The target is a metal-dependent transcriptional regulator from Oscillospiraceae.

Target sequence: MLSSSSTRYLLAIYELSNGGAAVRSVDIANLLQVSRASVVKCLKKLVEEGLIQKEYYGNVQFMPLGVREANRIYTEYTLLFTYFSQCLRLSTASARNDAIAALCYFSEEGKEVLMQRALKNAGCASPNRI

Starting nanobody, numbered sequentially along the chain: QVQLVESGGGLVQAGGSLRLSCAASGRTSSIYVMAWFRRAPGKEREFVAAILLFDGGTYYTDSVKGRFTISRDHAKNTVSLQMNSLRPEDTAVYYCAALPLDGPTGENSWSWGQGTRVTVSA

This is the structural model for those sequences.
Amino acid sequence: MLSSSSTRYLLAIYELSNGGAAVRSVDIANLLQVSRASVVKCLKKLVEEGLIQKEYYGNVQFMPLGVREANRIYTEYTLLFTYFSQCLRLSTASARNDAIAALCYFSEEGKEVLMQRALKNAGCASPNRI
Amino acid sequence: QVQLVESGGGLVQAGGSLRLSCAASGRTSSIYVMAWFRRAPGKEREFVAAILLFDGGTYYTDSVKGRFTISRDHAKNTVSLQMNSLRPEDTAVYYCAALPLDGPTGENSWSWGQGTRVTVSA
């Protein structure tokens, strides 16, 4: 089980790495609105857990275990975002913020229920389309 | 854009089996979830089963647990639904669906196939 902090950082690294882009500590700090020192501390933890490696010049790369965890996290985020946006009809910004909060802080049971709700509601999301 | 094509539907006697397949084409690299839904005559479309593509985790609606199995061909973007111990209540048009990702801030809507009919006779 990953900590809420590790989960938040892996999601950030995943989003920043879109299309194979190099991920730098400064980019993470800007996205998460945290200090460079906080980023360094958390990245060291992620390296120790075998999820990422740091390259020369501070670039971040996923290790194979990190790829699996990041894919899981992003899939869960996507389903939670779908719940908040489609079931609760929140704005895109609010749905993102609430999905991240749920991803990081909800119990596994709570997330599971919401993700199942998102799946079930997809069947009803467009009742008028044939 | 993602295109989904279902196949494998047909007529079967109660207690029998069918295997549905769904082939995905187009921008398939952004698909994170594939799923099956069904619509029985006079009813709303309902969730049947889903598979998370990153690790093969599966979800099922209660009425099909133990009878239906969703699976994935890792070499293709193809998902199958093995339907065993079929009942007349399983009669429906079965739809393949994919949750393509436009990113966390983009459109987040399911892509749907046109469906394949399954009829289970008593």
């Amino acid at each position: 089980m990953l900590s809420s902090s590790s989960t938040r950082y892996l999601l950030a690294i995943y989003e920043l790495s879109n299309g194979g882009a190099a991920v730098r500590s400064v980019d993470i700090a800007n996205l998460l609105q945290v200090s460079r020192a906080s980023v360094v501390k958390c990245l060291k933890k992620l390296v120790e857990e075998g999820l990422i490696q740091k390259e020369y010049y501070g670039n971040v790369q996923f290790m194979p275990l990190g790829v699996r965890e990041a894919n899981r996290i992003y899939t869960e985020y996507t389903l939670l975002f779908t719940y908040f946006s489609q079931c609760l009809r929140l704005s895109t910004a609010s749905a993102r913020n609430d999905a991240i909060a749920a991803l990081c802080y909800f119990s596994e049971e709570g997330k599971e229920v919401l993700m199942q709700r998102a799946l079930k509601n997809a069947g009803c999301a467009s009742p008028n389309r044939i | 854009q993602v295109q989904l094509v279902e196949s494998g539907g047909g007529l079967v006697q109660a207690g029998g089996s069918l295997r549905l397949s769904c082939a995905a084409s187009g921008r398939t690299s952004s698909i994170y979830v594939m799923a099956w839904f069904r619509r029985a005559p006079g009813k709303e479309r309902e969730f049947v089963a889903a598979i998370l593509l990153f690790d093969g985790g599966t979800y099922y609606t209660d009425s099909v647990k133990g009878r239906f199995t969703i699976s994935r061909d890792h070499a293709k973007n193809t998902v199958s639904l093995q339907m065993n111990s079929l009942r007349p209540e399983d009669t429906a048009v079965y739809y393949c669906a994919a949750l393509p990702l436009d990113g966390p801030t983009g459109e987040n809507s399911w892509s749907w196939g046109q469906g394949t009919r399954v009829t289970v006779s008593a």

All structures and binding effects here are computational predictions, with no experimental measurements behind them.

## Design 1: position 52

L52->F, in the binder's CDR2, is disfavored by the calculation. The leucine rests against target T75, and with phenylalanine there is no reliable model of the complex. The ring may fit this spot less well.

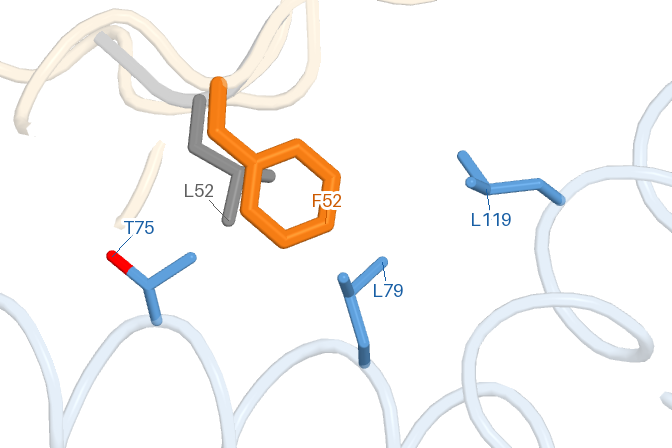
L52->F near target T75, L79 and L119, with the old side chain gray, the new one orange and target residues blue. Here and below, any dashes link polar atoms that lie close in one sampled model; the text follows the consensus of the predictions, so the two can differ.

## Design 2: position 99

L99->Y, in CDR3, comes out behind the starting design in the prediction. Leucine contacts target T78, whereas the tyrosine variant cannot be placed with confidence. A longer, polar-tipped side chain is perhaps hard to accommodate against this helix.

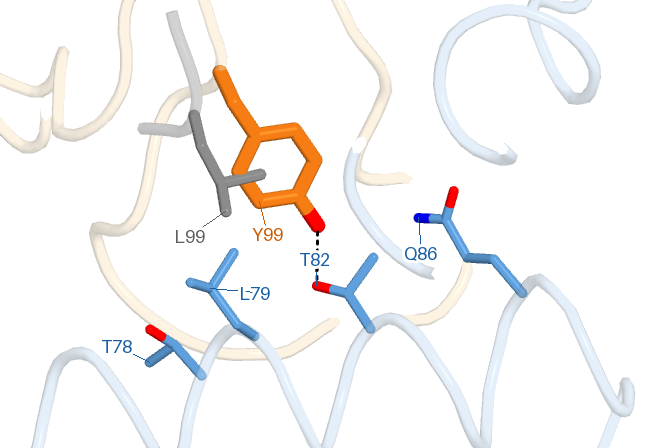
L99->Y beside target T78, L79, T82 and Q86.

## Design 3: position 52

L52->S also falls behind the start. No dependable pose emerges, but serine is probably too short and polar to replace leucine against target T75.

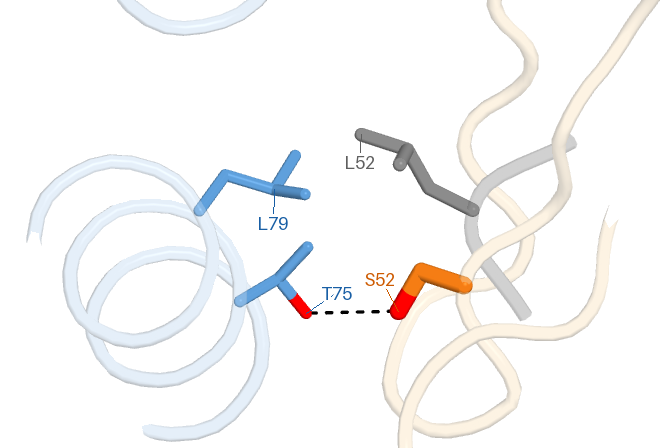
L52->S with target T75 and L79.

## Design 4: position 59

The calculation disfavors Y59->R in CDR2. Tyrosine hydrogen-bonds to target E112 and lies against Q116 and L119. Arginine could in principle pair with the glutamate, yet the binding mode becomes uncertain, suggesting that charge cannot replace the tyrosine's fit.

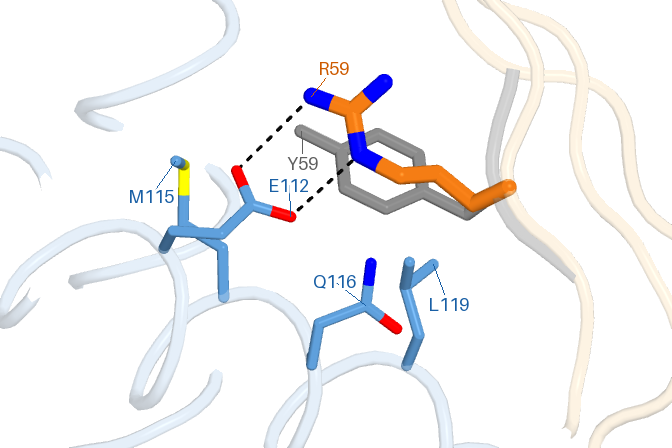
Y59->R near target E112, M115, Q116 and L119.

## Design 5: positions 33 and 101

V33->L + L101->Y comes out behind, leaving the start as the best design so far. Binder V33, in CDR1, only grazes target T75, while L101, in CDR3, meets target Y74. The variant gives no trustworthy pose, and the two effects cannot be separated.

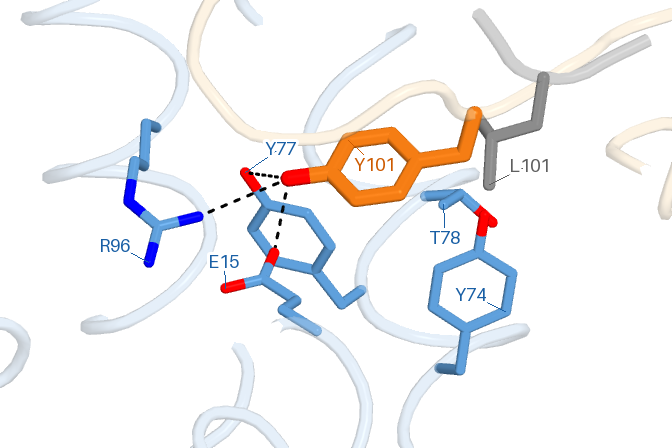
L101->Y with target Y74, Y77 and T78.

## Design 6: position 103

G103->R, in CDR3, is strongly favored by the calculation and is carried forward. Glycine hardly reaches target Y74, but arginine lies against target Y14, N18 and Y74 and hydrogen-bonds to the Y14 backbone. Its long stem and hydrogen-donating tip plausibly suit this aromatic and polar patch.

Elsewhere, binder R45 meets target I130, binder L101 and G106 engage target Y77, and binder P104 leaves target E15.

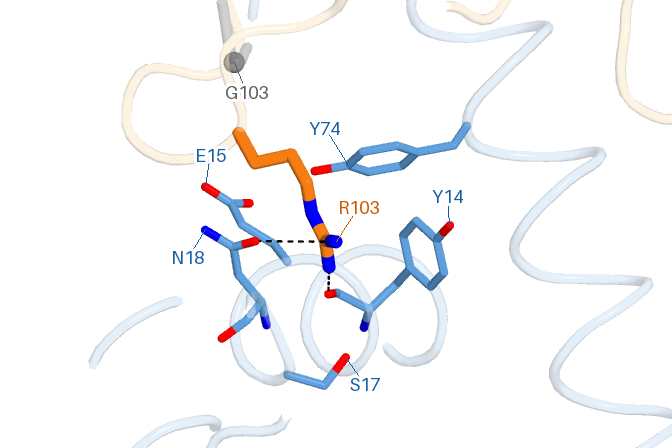
G103->R among target Y14, N18 and Y74.

## Design 7: position 52

With R103 in place, L52->F comes out far behind in the prediction. Replacing the leucine on target T75 again leaves the complex poorly defined, so the added CDR3 contacts do not appear to make the ring tolerable.

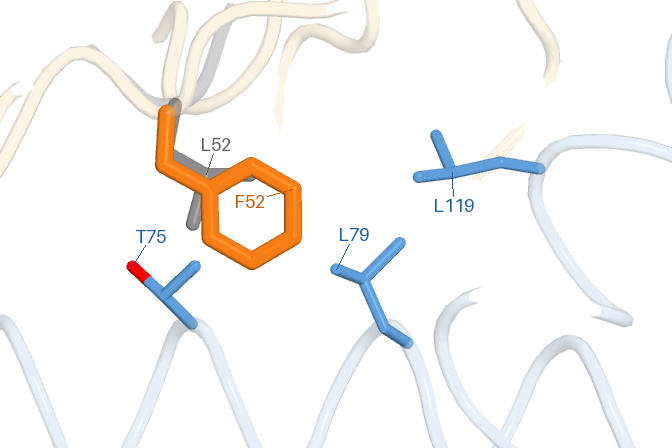
L52->F beside target T75, L79 and L119.

## Design 8: positions 101 and 106

L101->Y + G106->S is strongly disfavored. Tyrosine gains a hydrogen bond to target Y74 but gives up leucine's contacts with target Y77 and T78. Serine lacks glycine's backbone hydrogen bond to Y77. Binder R103 also loses target Y14, and binder R45 loses target I130. The loop seems to be unseated, though either substitution could be responsible.

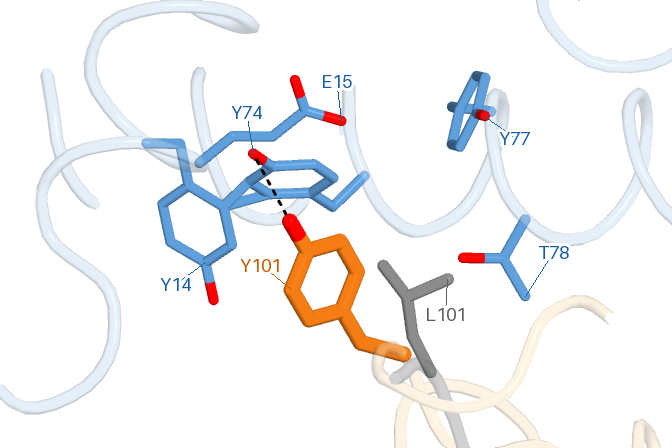
L101->Y near target Y14, Y74, Y77 and T78.

## Design 9: position 54

The prediction puts F54->Q, in CDR2, far behind the best design so far. Phenylalanine covers target N71, R72 and T75; with glutamine, no convincing pose is found. Although those residues are polar, their carbon portions may prefer a flat ring to a flexible amide.

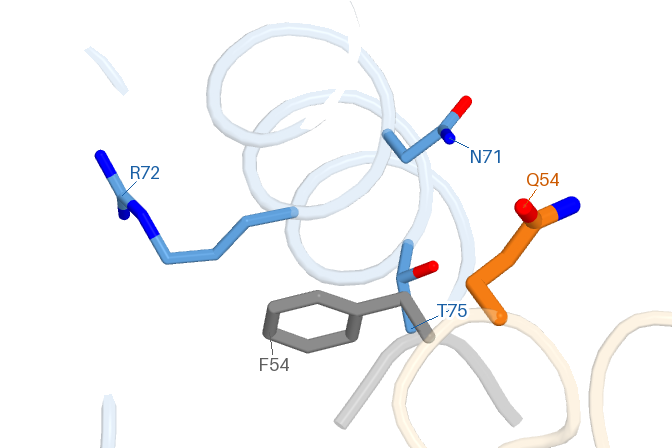
F54->Q with target N71, R72 and T75.

## Design 10: position 59

Y59->F is heavily disfavored. It removes just the hydroxyl from a tyrosine that hydrogen-bonds to target E112 and contacts Q116 and L119, yet the binder can no longer be placed reliably. The polar tip appears to matter.

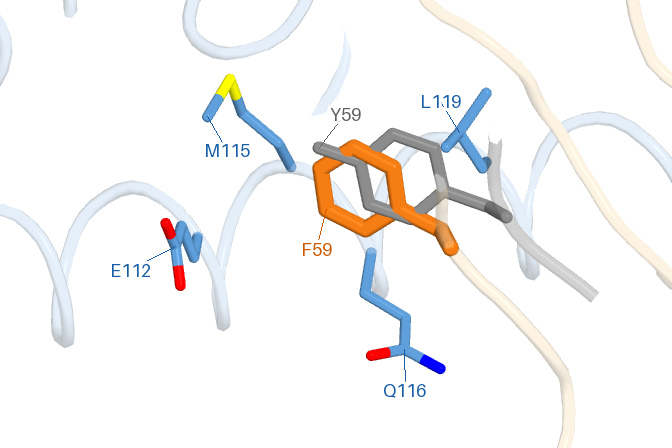
Y59->F beside target E112, M115, Q116 and L119.

## Design 11: position 107

E107->L, in CDR3, comes out behind. Glutamate touches target F81 and T92, and leucine keeps only F81. Binder L101 and G106 lose target Y77, and binder N108 loses its hydrogen bond to the target T78 backbone. These losses presumably outweigh the gains, which include a hydrogen bond from binder R103 to target S17.

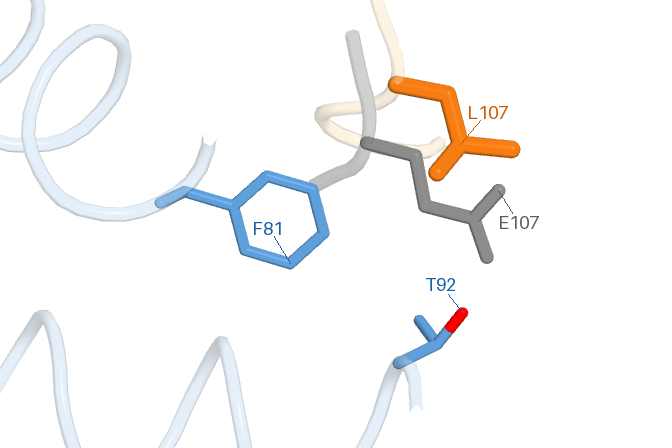
E107->L with target F81 and T92.

## Design 12: position 110

The calculation strongly disfavors W110->E in CDR3. Tryptophan sits on target L119 and A122, and the glutamate variant has no well-defined pose. A small, charged side chain is probably a poor partner for this hydrophobic patch.

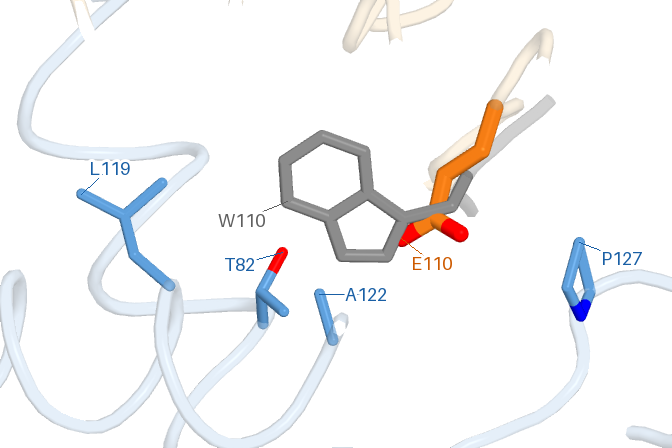
W110->E near target T82, L119 and A122.

## Design 13: positions 101 and 108

L101->V + N108->T comes out ahead in the prediction, and both join R103 in the best design so far. Valine keeps target Y74 and T78 while releasing Y77. Threonine stays against T78 but exchanges asparagine's F81 contact and hydrogen bonds to T78 and T82 for a bond from its own backbone to target Q86.

Binder F47, P104 and W110 pick up target K120, N18 and L79, respectively. The compact, branched side chains may let CDR3 settle better, but neither can be credited alone.

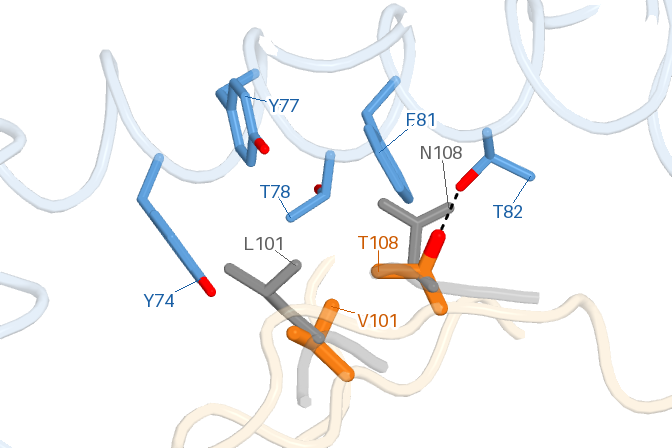
L101->V + N108->T along target Y74, Y77, T78, F81 and T82.

## Design 14: position 50

A50->M, in CDR2, lands far behind in the prediction. Alanine's methyl group already reaches target L119, so methionine likely crowds it, although the model is too uncertain to show this.

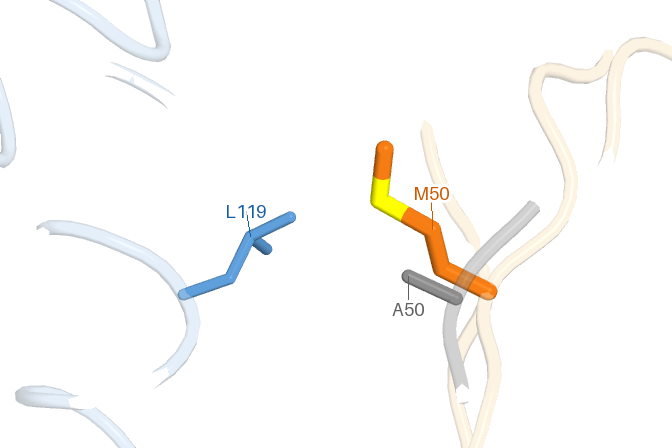
A50->M beside target L119.

## Design 15: position 110

W110->F is strongly disfavored. Tryptophan now spans target L79, L119 and A122, while phenylalanine reaches only A122. This site seems to need the full breadth of the indole.

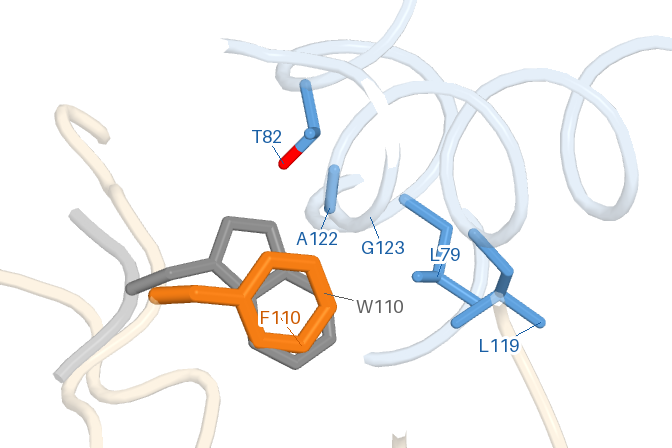
W110->F with target L79, L119 and A122.

## Design 16: position 50

A50->F comes out far behind. Replacing the alanine against target L119 again yields no credible pose. Together with methionine, this suggests there is little spare room here.

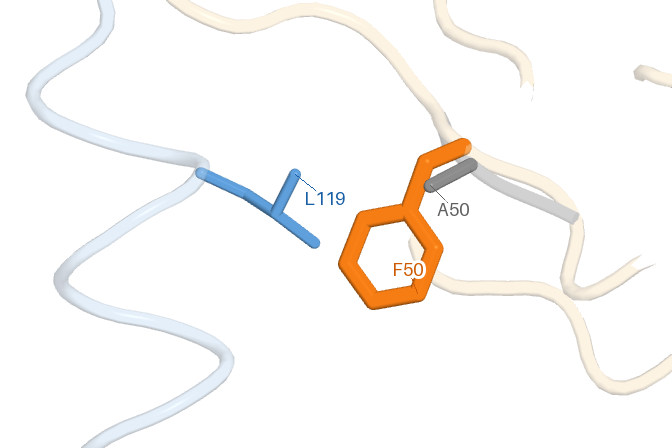
A50->F near target L119.

## Design 17: positions 59 and 106

The calculation heavily disfavors Y59->F + G106->Q. Phenylalanine adds target E112 and M115 to tyrosine's Q116 and L119 contacts, and glutamine, like glycine, only brushes the target. Binder Y60 gains a backbone hydrogen bond to target Q116, but binder L99 and W110 both lose target L79, which may be costly.

Binder Y59 has no hydrogen bond to target E112 in the best design so far, so losing that bond cannot explain this result, and neither substitution can be singled out.

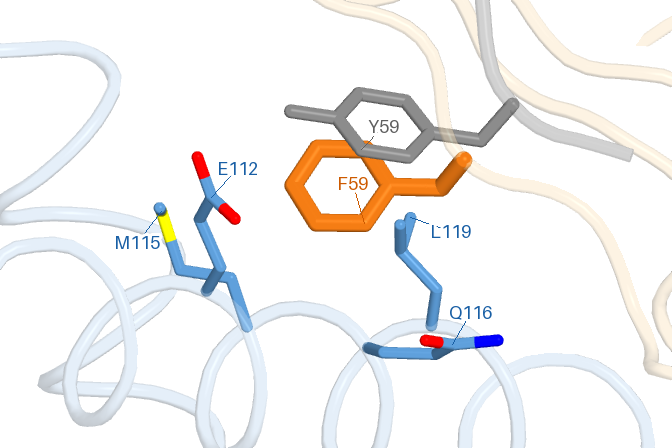
Y59->F among target E112, M115, Q116 and L119.

## Design 18: position 55

D55->G, in CDR2, is favored by the calculation and is kept. Aspartate only skims target R68, and glycine only skims R72. Binder Y59 and W112 gain target M115 and A122, respectively, while binder V33 loses target L79 and binder F54 loses target R72 and T75. These mixed changes do not clearly explain the gain; glycine may simply ease the loop's turn.

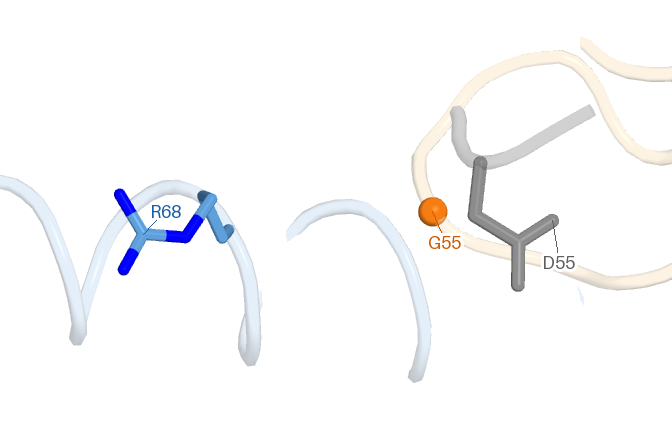
D55->G beside target R68.

## The best design and what the target wants

The best design overall carries D55->G + L101->V + G103->R + N108->T. It comes out far ahead of the start in the prediction, with a confidently modelled interface.

Final sequence: QVQLVESGGGLVQAGGSLRLSCAASGRTSSIYVMAWFRRAPGKEREFVAAILLFGGGTYYTDSVKGRFTISRDHAKNTVSLQMNSLRPEDTAVYYCAALPVDRPTGETSWSWGQGTRVTVSA

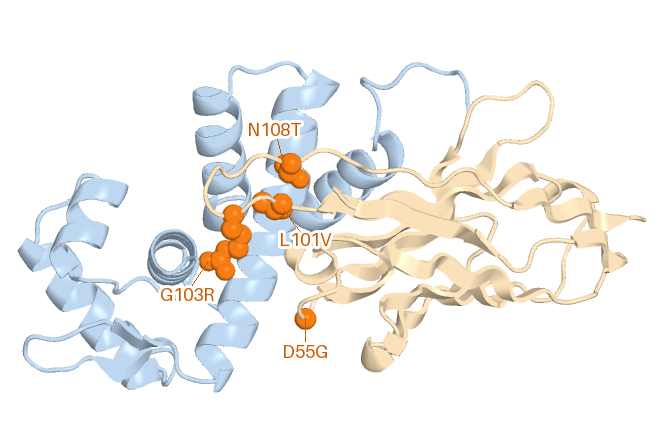
The final complex, with the target pale blue, the binder pale orange and side chains that differ from the start as orange spheres.

The predictions favor closely fitted nonpolar side chains around target L119: a small alanine at binder position 50, a broad tryptophan at 110 and, alongside them, tyrosine with its hydroxyl at 59. Along the target helix from N71 to L79, they favor leucines at binder positions 52 and 99 and phenylalanine at 54. Arginine at 103, reaching target Y14, N18 and Y74, gives the largest predicted gain. Valine at 101 and threonine at 108 are favored as a pair, as is glycine at 55 on the interface's edge. Binder Y32 and framework residues, including R39, R45 and Y95 around target I130, complete the modelled interface, though their preferences are untested.

The predictions argue against bulk at binder position 50, phenylalanine or serine at 52, glutamine at 54, arginine or phenylalanine at 59, tyrosine at 99, leucine at 107 and smaller side chains at 110. Both pairs containing tyrosine at 101 are also disfavored.